# Mutating a nanobody against a CheX-like domain

Our target was a chemotaxis phosphatase CheX-like domain-containing protein from unclassified Desulfobacteraceae.

Target sequence: MNDQVKKILSDVAVKTLEDLAFIFSFPEEEGDDIPVDSSVAVSVSFSGPFSGTLVIRISNQVLPELTANMLGVEEEETTIDQKNDALKETINVICGNLLPAIAGKEALFNINTPCIISDGESEIEEDGAKTDYVARLSIDDDQCDLFLFIDGKIPSSITQEVREND

Starting nanobody, numbered sequentially: QVQLQESGGGSVQPGGSLTLSCAASGYIDSNSIMGWFRQAPGKENEGVAAIRLAGGKTTYADSVKGRFTISRDNAKDTVYLRMNSLKPEDTAIYYCASKNFGLGSGRLWDYWGQGTQVTVSS

A model of the two together, with the target as the first chain:
Amino acid sequence: MNDQVKKILSDVAVKTLEDLAFIFSFPEEEGDDIPVDSSVAVSVSFSGPFSGTLVIRISNQVLPELTANMLGVEEEETTIDQKNDALKETINVICGNLLPAIAGKEALFNINTPCIISDGESEIEEDGAKTDYVARLSIDDDQCDLFLFIDGKIPSSITQEVREND
Amino acid sequence: QVQLQESGGGSVQPGGSLTLSCAASGYIDSNSIMGWFRQAPGKENEGVAAIRLAGGKTTYADSVKGRFTISRDNAKDTVYLRMNSLKPEDTAIYYCASKNFGLGSGRLWDYWGQGTQVTVSS
Repeated sequence: MNDQVKKILSDVAVKTLEDLAFIFSFPEEEGDDIPVDSSVAVSVSFSGPFSGTLVIRISNQVLPELTANMLGVEEEETTIDQKNDALKETINVICGNLLPAIAGKEALFNINTPCIISDGESEIEEDGAKTDYVARLSIDDDQCDLFLFIDGKIPSSITQEVREND
Repeated sequence: QVQLQESGGGSVQPGGSLTLSCAASGYIDSNSIMGWFRQAPGKENEGVAAIRLAGGKTTYADSVKGRFTISRDNAKDTVYLRMNSLKPEDTAIYYCASKNFGLGSGRLWDYWGQGTQVTVSS
């Protein structure tokens, strides 16, 4: 279960960066967190057959390229608002592909609006009992990390069942 | 809409070279990205190289850096992939694709060609 969810997270994230912005990334098993002062992070929460939060943190060295490739502008012309919007779209696409890959195409989720994580906030909840899945992606000499926090646990049989309404 | 036609595929021995062409017809936004993907038997589709039509910025997968070169001729609406030092693992169907810009579209690459086979074998 844990290895499969981590692999799905990594695979979806790698494919999404490639498809949205033609950014090639490679999963790493280990790595340090990206410093807060040299990166931007966005979170998105979701609810459904299971609930949780997805976080993306991307290096300031990569975010201009992501933004430029998504918007059709030069990297040097990207504004803070454009970068935030591009990262929000990226995590939204990752989340929308991730949840069906875990729970099956028939599962229904509500995905909330992505939010920028402010200075000094940690993507890791104070409650250390939550299940964490981490995908660390290498992009040349830079980094993009995904953190998946699940409220409780993912039911092992969820992908094969359809709940009847009475 | 945009139609993409690949050409230039074929068979070559290891260490050989091939150049693929992708001719676009229809409307192409000057800010579009055109690129090459490939799919080897039993493997998932993977990105190979891309070029932004405005400005000519290029990006390559690590596996092809230094061996492949993407280029464009905007007057002919054509993108090229020059493949040198070919290896057996480069064997795949190569697809040309183009992407228009925008947020919130949910669509990643708008148009795809039919593919051209590249085979590298001894």

Every structure and binding outcome here came from computation, not from experiment.

## 1. F101L

We began in the binder's CDR3, with F101L. The starting design was our template, meaning the best design so far, but it had no reliable pose to show what F101 touched. Checked in silico, the mutation looked like a downgrade. The smaller leucine gave no reliable pose either, leaving the loss unexplained.

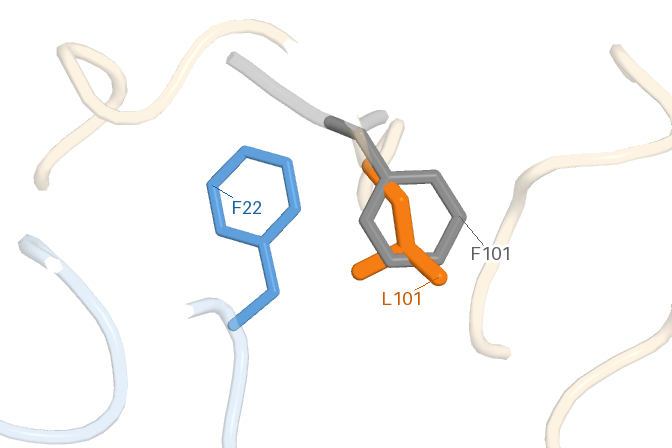
F101L near target F22, with the old binder laid onto the new pose, the old side chain gray, the new one orange and the target blue. Only one of the repeated predictions is pictured each time, with dashes for its possible hydrogen bonds; the text follows the consensus of the predictions, so the two can differ.

## 2. T59E, S105K, L108S

Next came T59E in CDR2 with S105K and L108S in CDR3, all at positions with unknown partners. This sequence was predicted to bind more loosely. It added charges and gave up a hydrophobic side chain, but its placement was uncertain, and no mutation could be singled out.

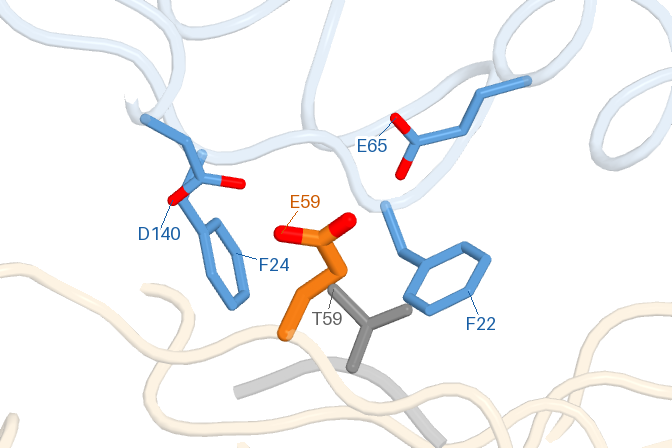
T59E with target F22, F24, E65 and D140.

## 3. F101W

Back at binder F101, its contacts still unknown, F101W enlarged the aromatic ring. Once tryptophan was in the sequence, predicted affinity was lower. No trustworthy pose emerged to tell us why.

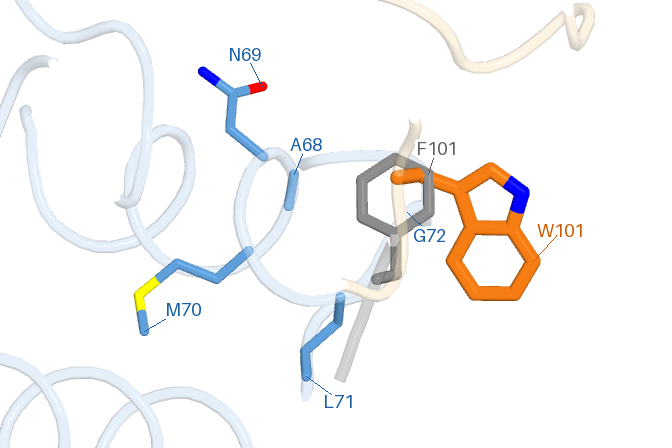
F101W beside target A68, N69, M70, L71 and G72.

## 4. K57R, F101W, G104A

Here F101W was joined by K57R in CDR2 and G104A in CDR3, again with no known contacts to lose. Introduced together, they impaired modelled binding. The pose stayed unresolved, and we learned only that the additions did not rescue tryptophan.

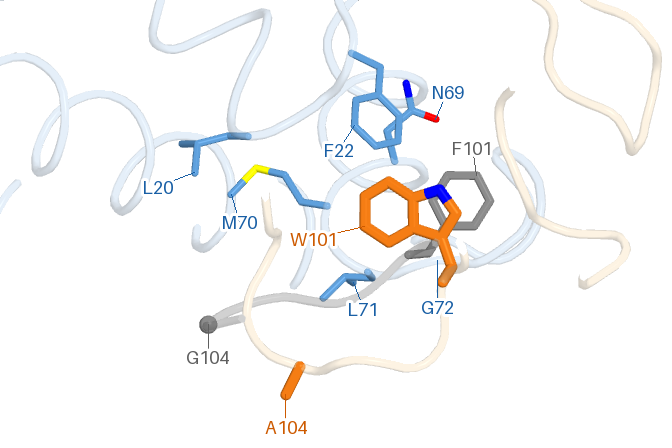
F101W and G104A near target L20, F22 and N69 through G72, with the old binder laid onto the new pose.

## 5. G102S

G102S gave a small polar side chain to a CDR3 glycine whose surroundings were unclear. As a result, computed affinity decreased. Perhaps the loop needed glycine's flexibility, though there was no dependable structure to support that idea.

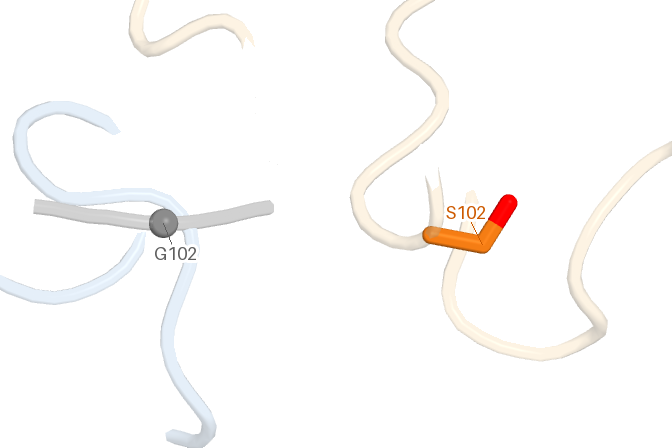
G102S, with the old binder laid onto the new pose and no target residue close enough to draw.

## 6. I33K, K57H

What about I33K in CDR1 with K57H in CDR2? Neither original residue had an established partner. In silico, the pair looked like a step down. It in effect moved a positive charge between loops, but yielded no firm contacts to explain the result.

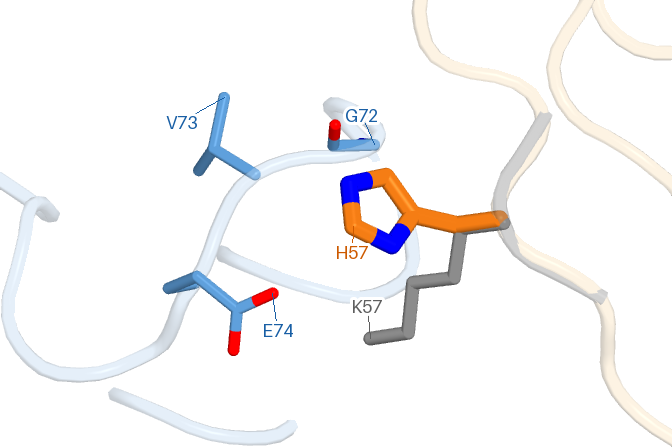
K57H near target G72, V73 and E74, with the old binder laid onto the new pose.

## 7. G104R

G104R replaced a CDR3 glycine, also without known contacts, with a long, positive side chain. The mutant was predicted to bind more loosely. It could not be placed with confidence, so the cause remained open.

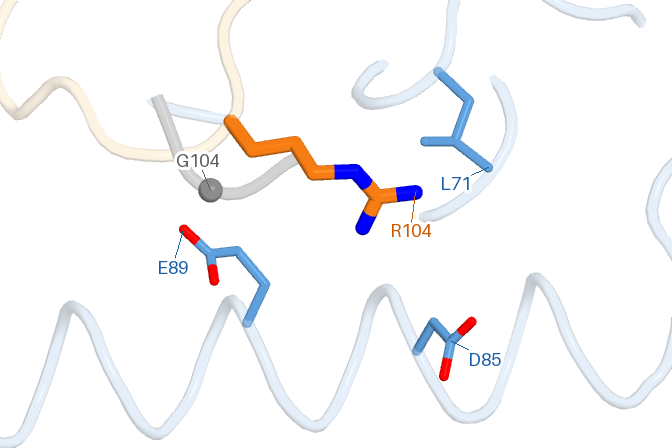
G104R with target L71, D85 and E89.

## 8. A50Y, T59R

Still on the starting template, A50Y and T59R enlarged two CDR2 residues whose partners were unknown. With both in the sequence, predicted affinity was higher, and this mutant became the template.

Now we had a pose to read. Binder Y50 lay against target F22 and hydrogen-bonded to E65 and N69. Binder R59 rested on target F24 and E65 and formed salt bridges with E65 and D140. The pair plausibly suited a patch that was both aromatic and acidic, although we could not divide the credit.

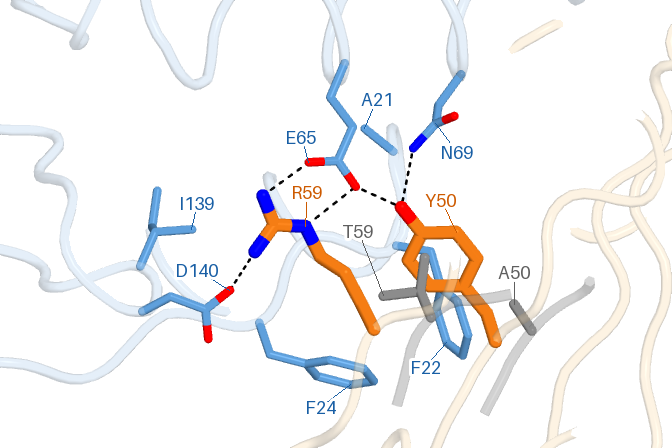
A50Y and T59R among target F22, F24, E65, N69 and D140.

## 9. I33T

In the new template, I33 of CDR1 leaned on target N69. When introduced there, I33T impaired predicted binding. The pose became uncertain again, suggesting that the smaller, more polar threonine could not supply isoleucine's packing.

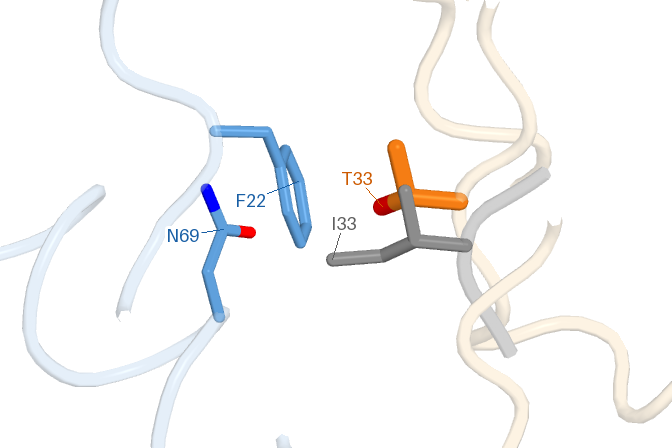
I33T beside target F22 and N69.

## 10. R59Y

R59Y put an aromatic ring in place of the CDR2 arginine that met target F24, E65 and D140. As a result, computed affinity decreased sharply. No reliable pose remained, probably because a neutral tyrosine could not replace the salt bridges.

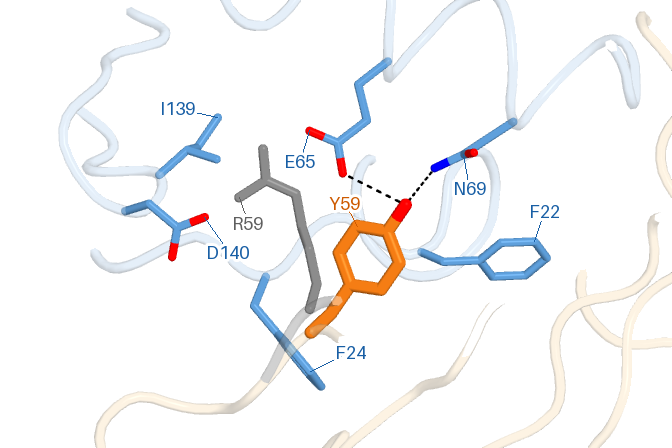
R59Y with target F22, F24, E65 and D140.

## 11. F101L, G106S, W109F

This mutant combined F101L, G106S and W109F in CDR3. Binder F101 had covered target N69, M70, L71 and G72, W109 had touched target F22, and G106 had no steady partner. Checked in silico, the set looked like an upgrade, and it became the template.

None of the new side chains held a steady target contact. Instead, binder N31 gained packing against target V73, and binder L108 against G72, so the benefit may have been indirect. Remember that F101L alone had hurt the starting design. Either its effect depended on context, or its companions outweighed it.

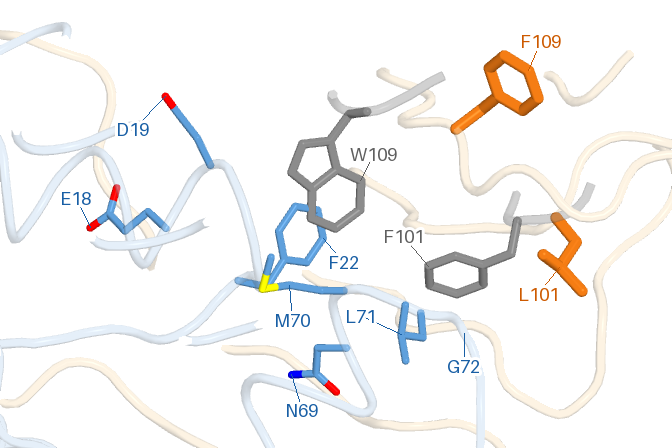
F101L and W109F with target E18, D19, F22 and N69 through G72.

## 12. R52N

R52N shortened a CDR2 residue that lay against target A68 and hydrogen-bonded to N69 and the V73 backbone. The sequence containing it was predicted to bind far more loosely. Its pose was no longer dependable. Asparagine can donate hydrogen bonds too, but it presumably lacked the reach.

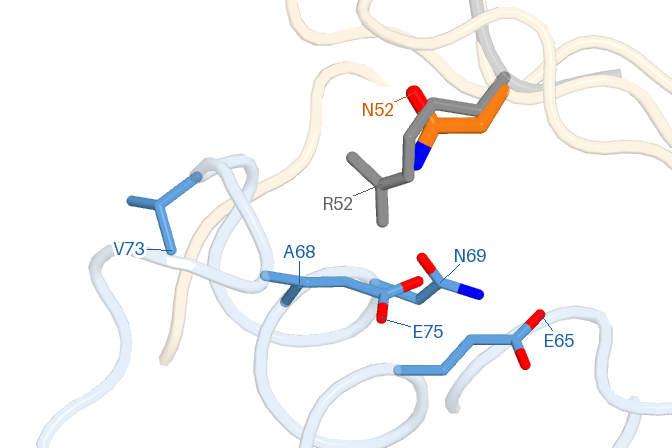
R52N near target A68, N69 and V73, with the mutant laid onto the template's pose.

## 13. R59K

R59K kept the positive charge of binder R59, which now touched target I139 and formed salt bridges with E65 and D140. Once lysine was in place, predicted affinity was much lower.

Lysine retained the salt bridges, but its packing moved from target E65 and I139 to F24 and D140. Elsewhere, binder N31 lost target V73 and binder K99 lost A21. Charge alone was apparently insufficient, and arginine's broad, flat tip may have set the geometry.

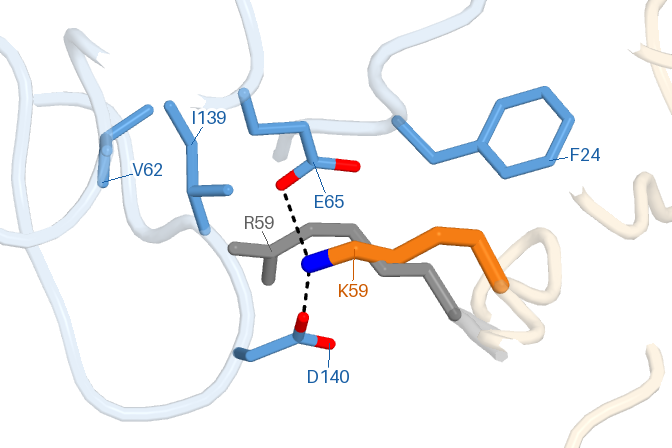
R59K among target F24, E65, I139 and D140.

## 14. Y50F, S98Y

Next, Y50F in CDR2 came with S98Y in CDR3. Binder Y50 had packed against target F22 and F24 and hydrogen-bonded to E65 and N69, while S98 only grazed F22. Together, the mutations impaired modelled binding.

F50 kept the aromatic packing without the hydrogen bonds, and Y98 found no lasting partner. The pose also shifted. The missing hydroxyl was a plausible cause, but so was the added bulk at 98.

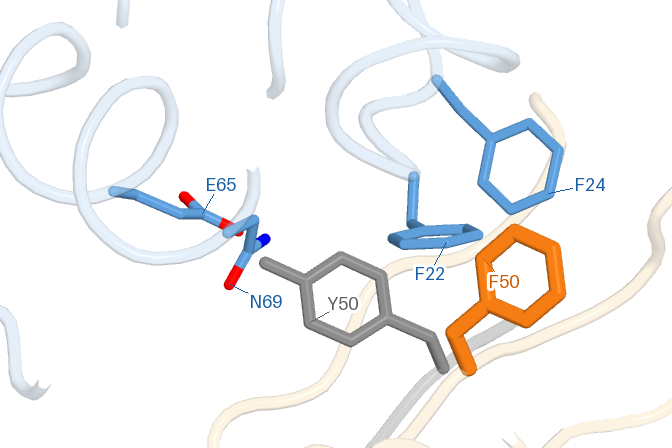
Y50F with target F22, F24, E65 and N69.

## 15. A54I

A54I placed a larger, branched side chain in CDR2, where alanine had just brushed target E74. As a result, predicted affinity increased greatly, and this mutant became the template.

I54 packed against target E74, probably along the carbon portion of its side chain. The pose shifted, with binder Y50 gaining packing and a hydrogen bond at target E18, and binder A61 reaching F24. Binder N31, I33 and F37 let go of target V73, N69 and F22, respectively. The gain may therefore have reflected a better overall seating as well as the local contact.

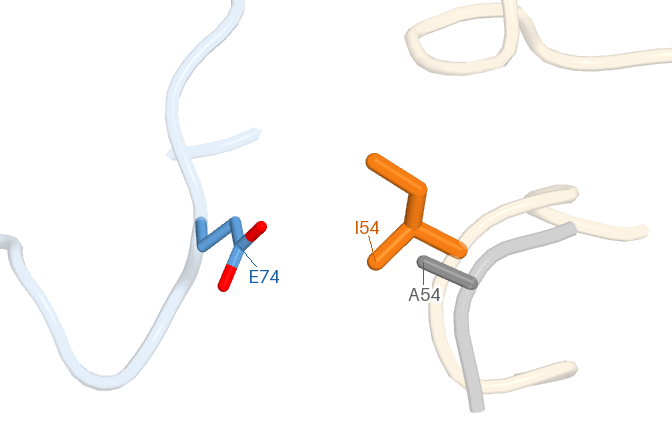
A54I beside target E74.

## 16. I33M, K99R

I33M in CDR1 and K99R in CDR3 changed residues that both rested on target F22. In silico, this looked like a major downgrade. In a shifted pose, M33 kept target F22 and added N69, while R99 left F22 and only skimmed N69. Losing lysine's packing on the ring may have mattered, but neither mutation was tested alone.

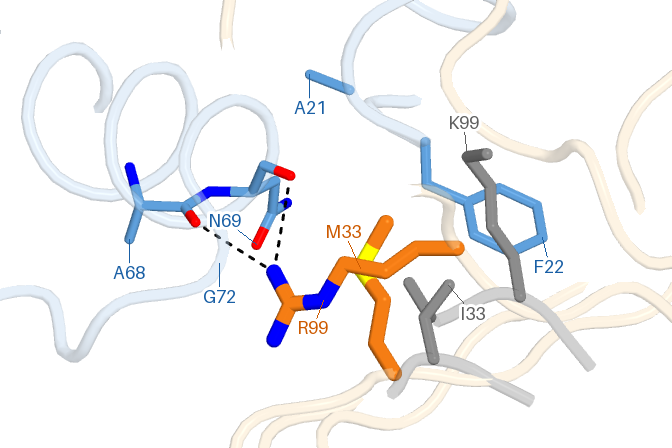
I33M and K99R with target A21, F22, A68, N69 and G72.

## What this target wanted

The best design was mutant 15, carrying A50Y, A54I, T59R, F101L, G106S and W109F. It had a confidently modelled interface and was predicted to bind far better than the start.

Final sequence: QVQLQESGGGSVQPGGSLTLSCAASGYIDSNSIMGWFRQAPGKENEGVAYIRLIGGKTRYADSVKGRFTISRDNAKDTVYLRMNSLKPEDTAIYYCASKNLGLGSSRLFDYWGQGTQVTVSS

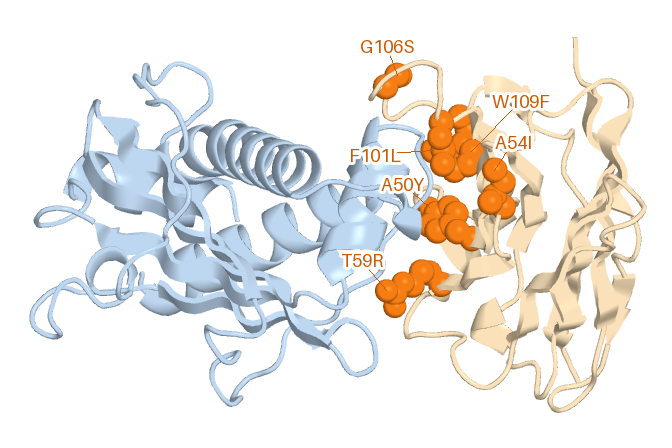
The final complex, with the target pale blue, the binder pale orange and side chains that differ from the start as orange spheres.

So what should we take away? The predictions favored a binder that covered target F22 and F24 and engaged the acidic residues around them. Binder I33, Y50, K99, L101 and F109 gathered on F22, while framework A61 and D62 met target F24 and F26. Salt bridges joined binder K57 and R59 to target E65, binder R59 and K65 to target D140, and binder R107 to target D19.

The clearest preferences lay in CDR2: tyrosine at 50, offering a ring and a hydroxyl; arginine at 52, reaching target N69 and the V73 backbone; isoleucine at 54, against target E74; and arginine at 59. The predictions disfavored shortening R52 to asparagine or replacing R59, even with lysine. Every mutant that altered I33 also fared worse, though only threonine was tested alone. Above all, the predictions favored side chains with the shape and reach to fit, in addition to a complementary charge.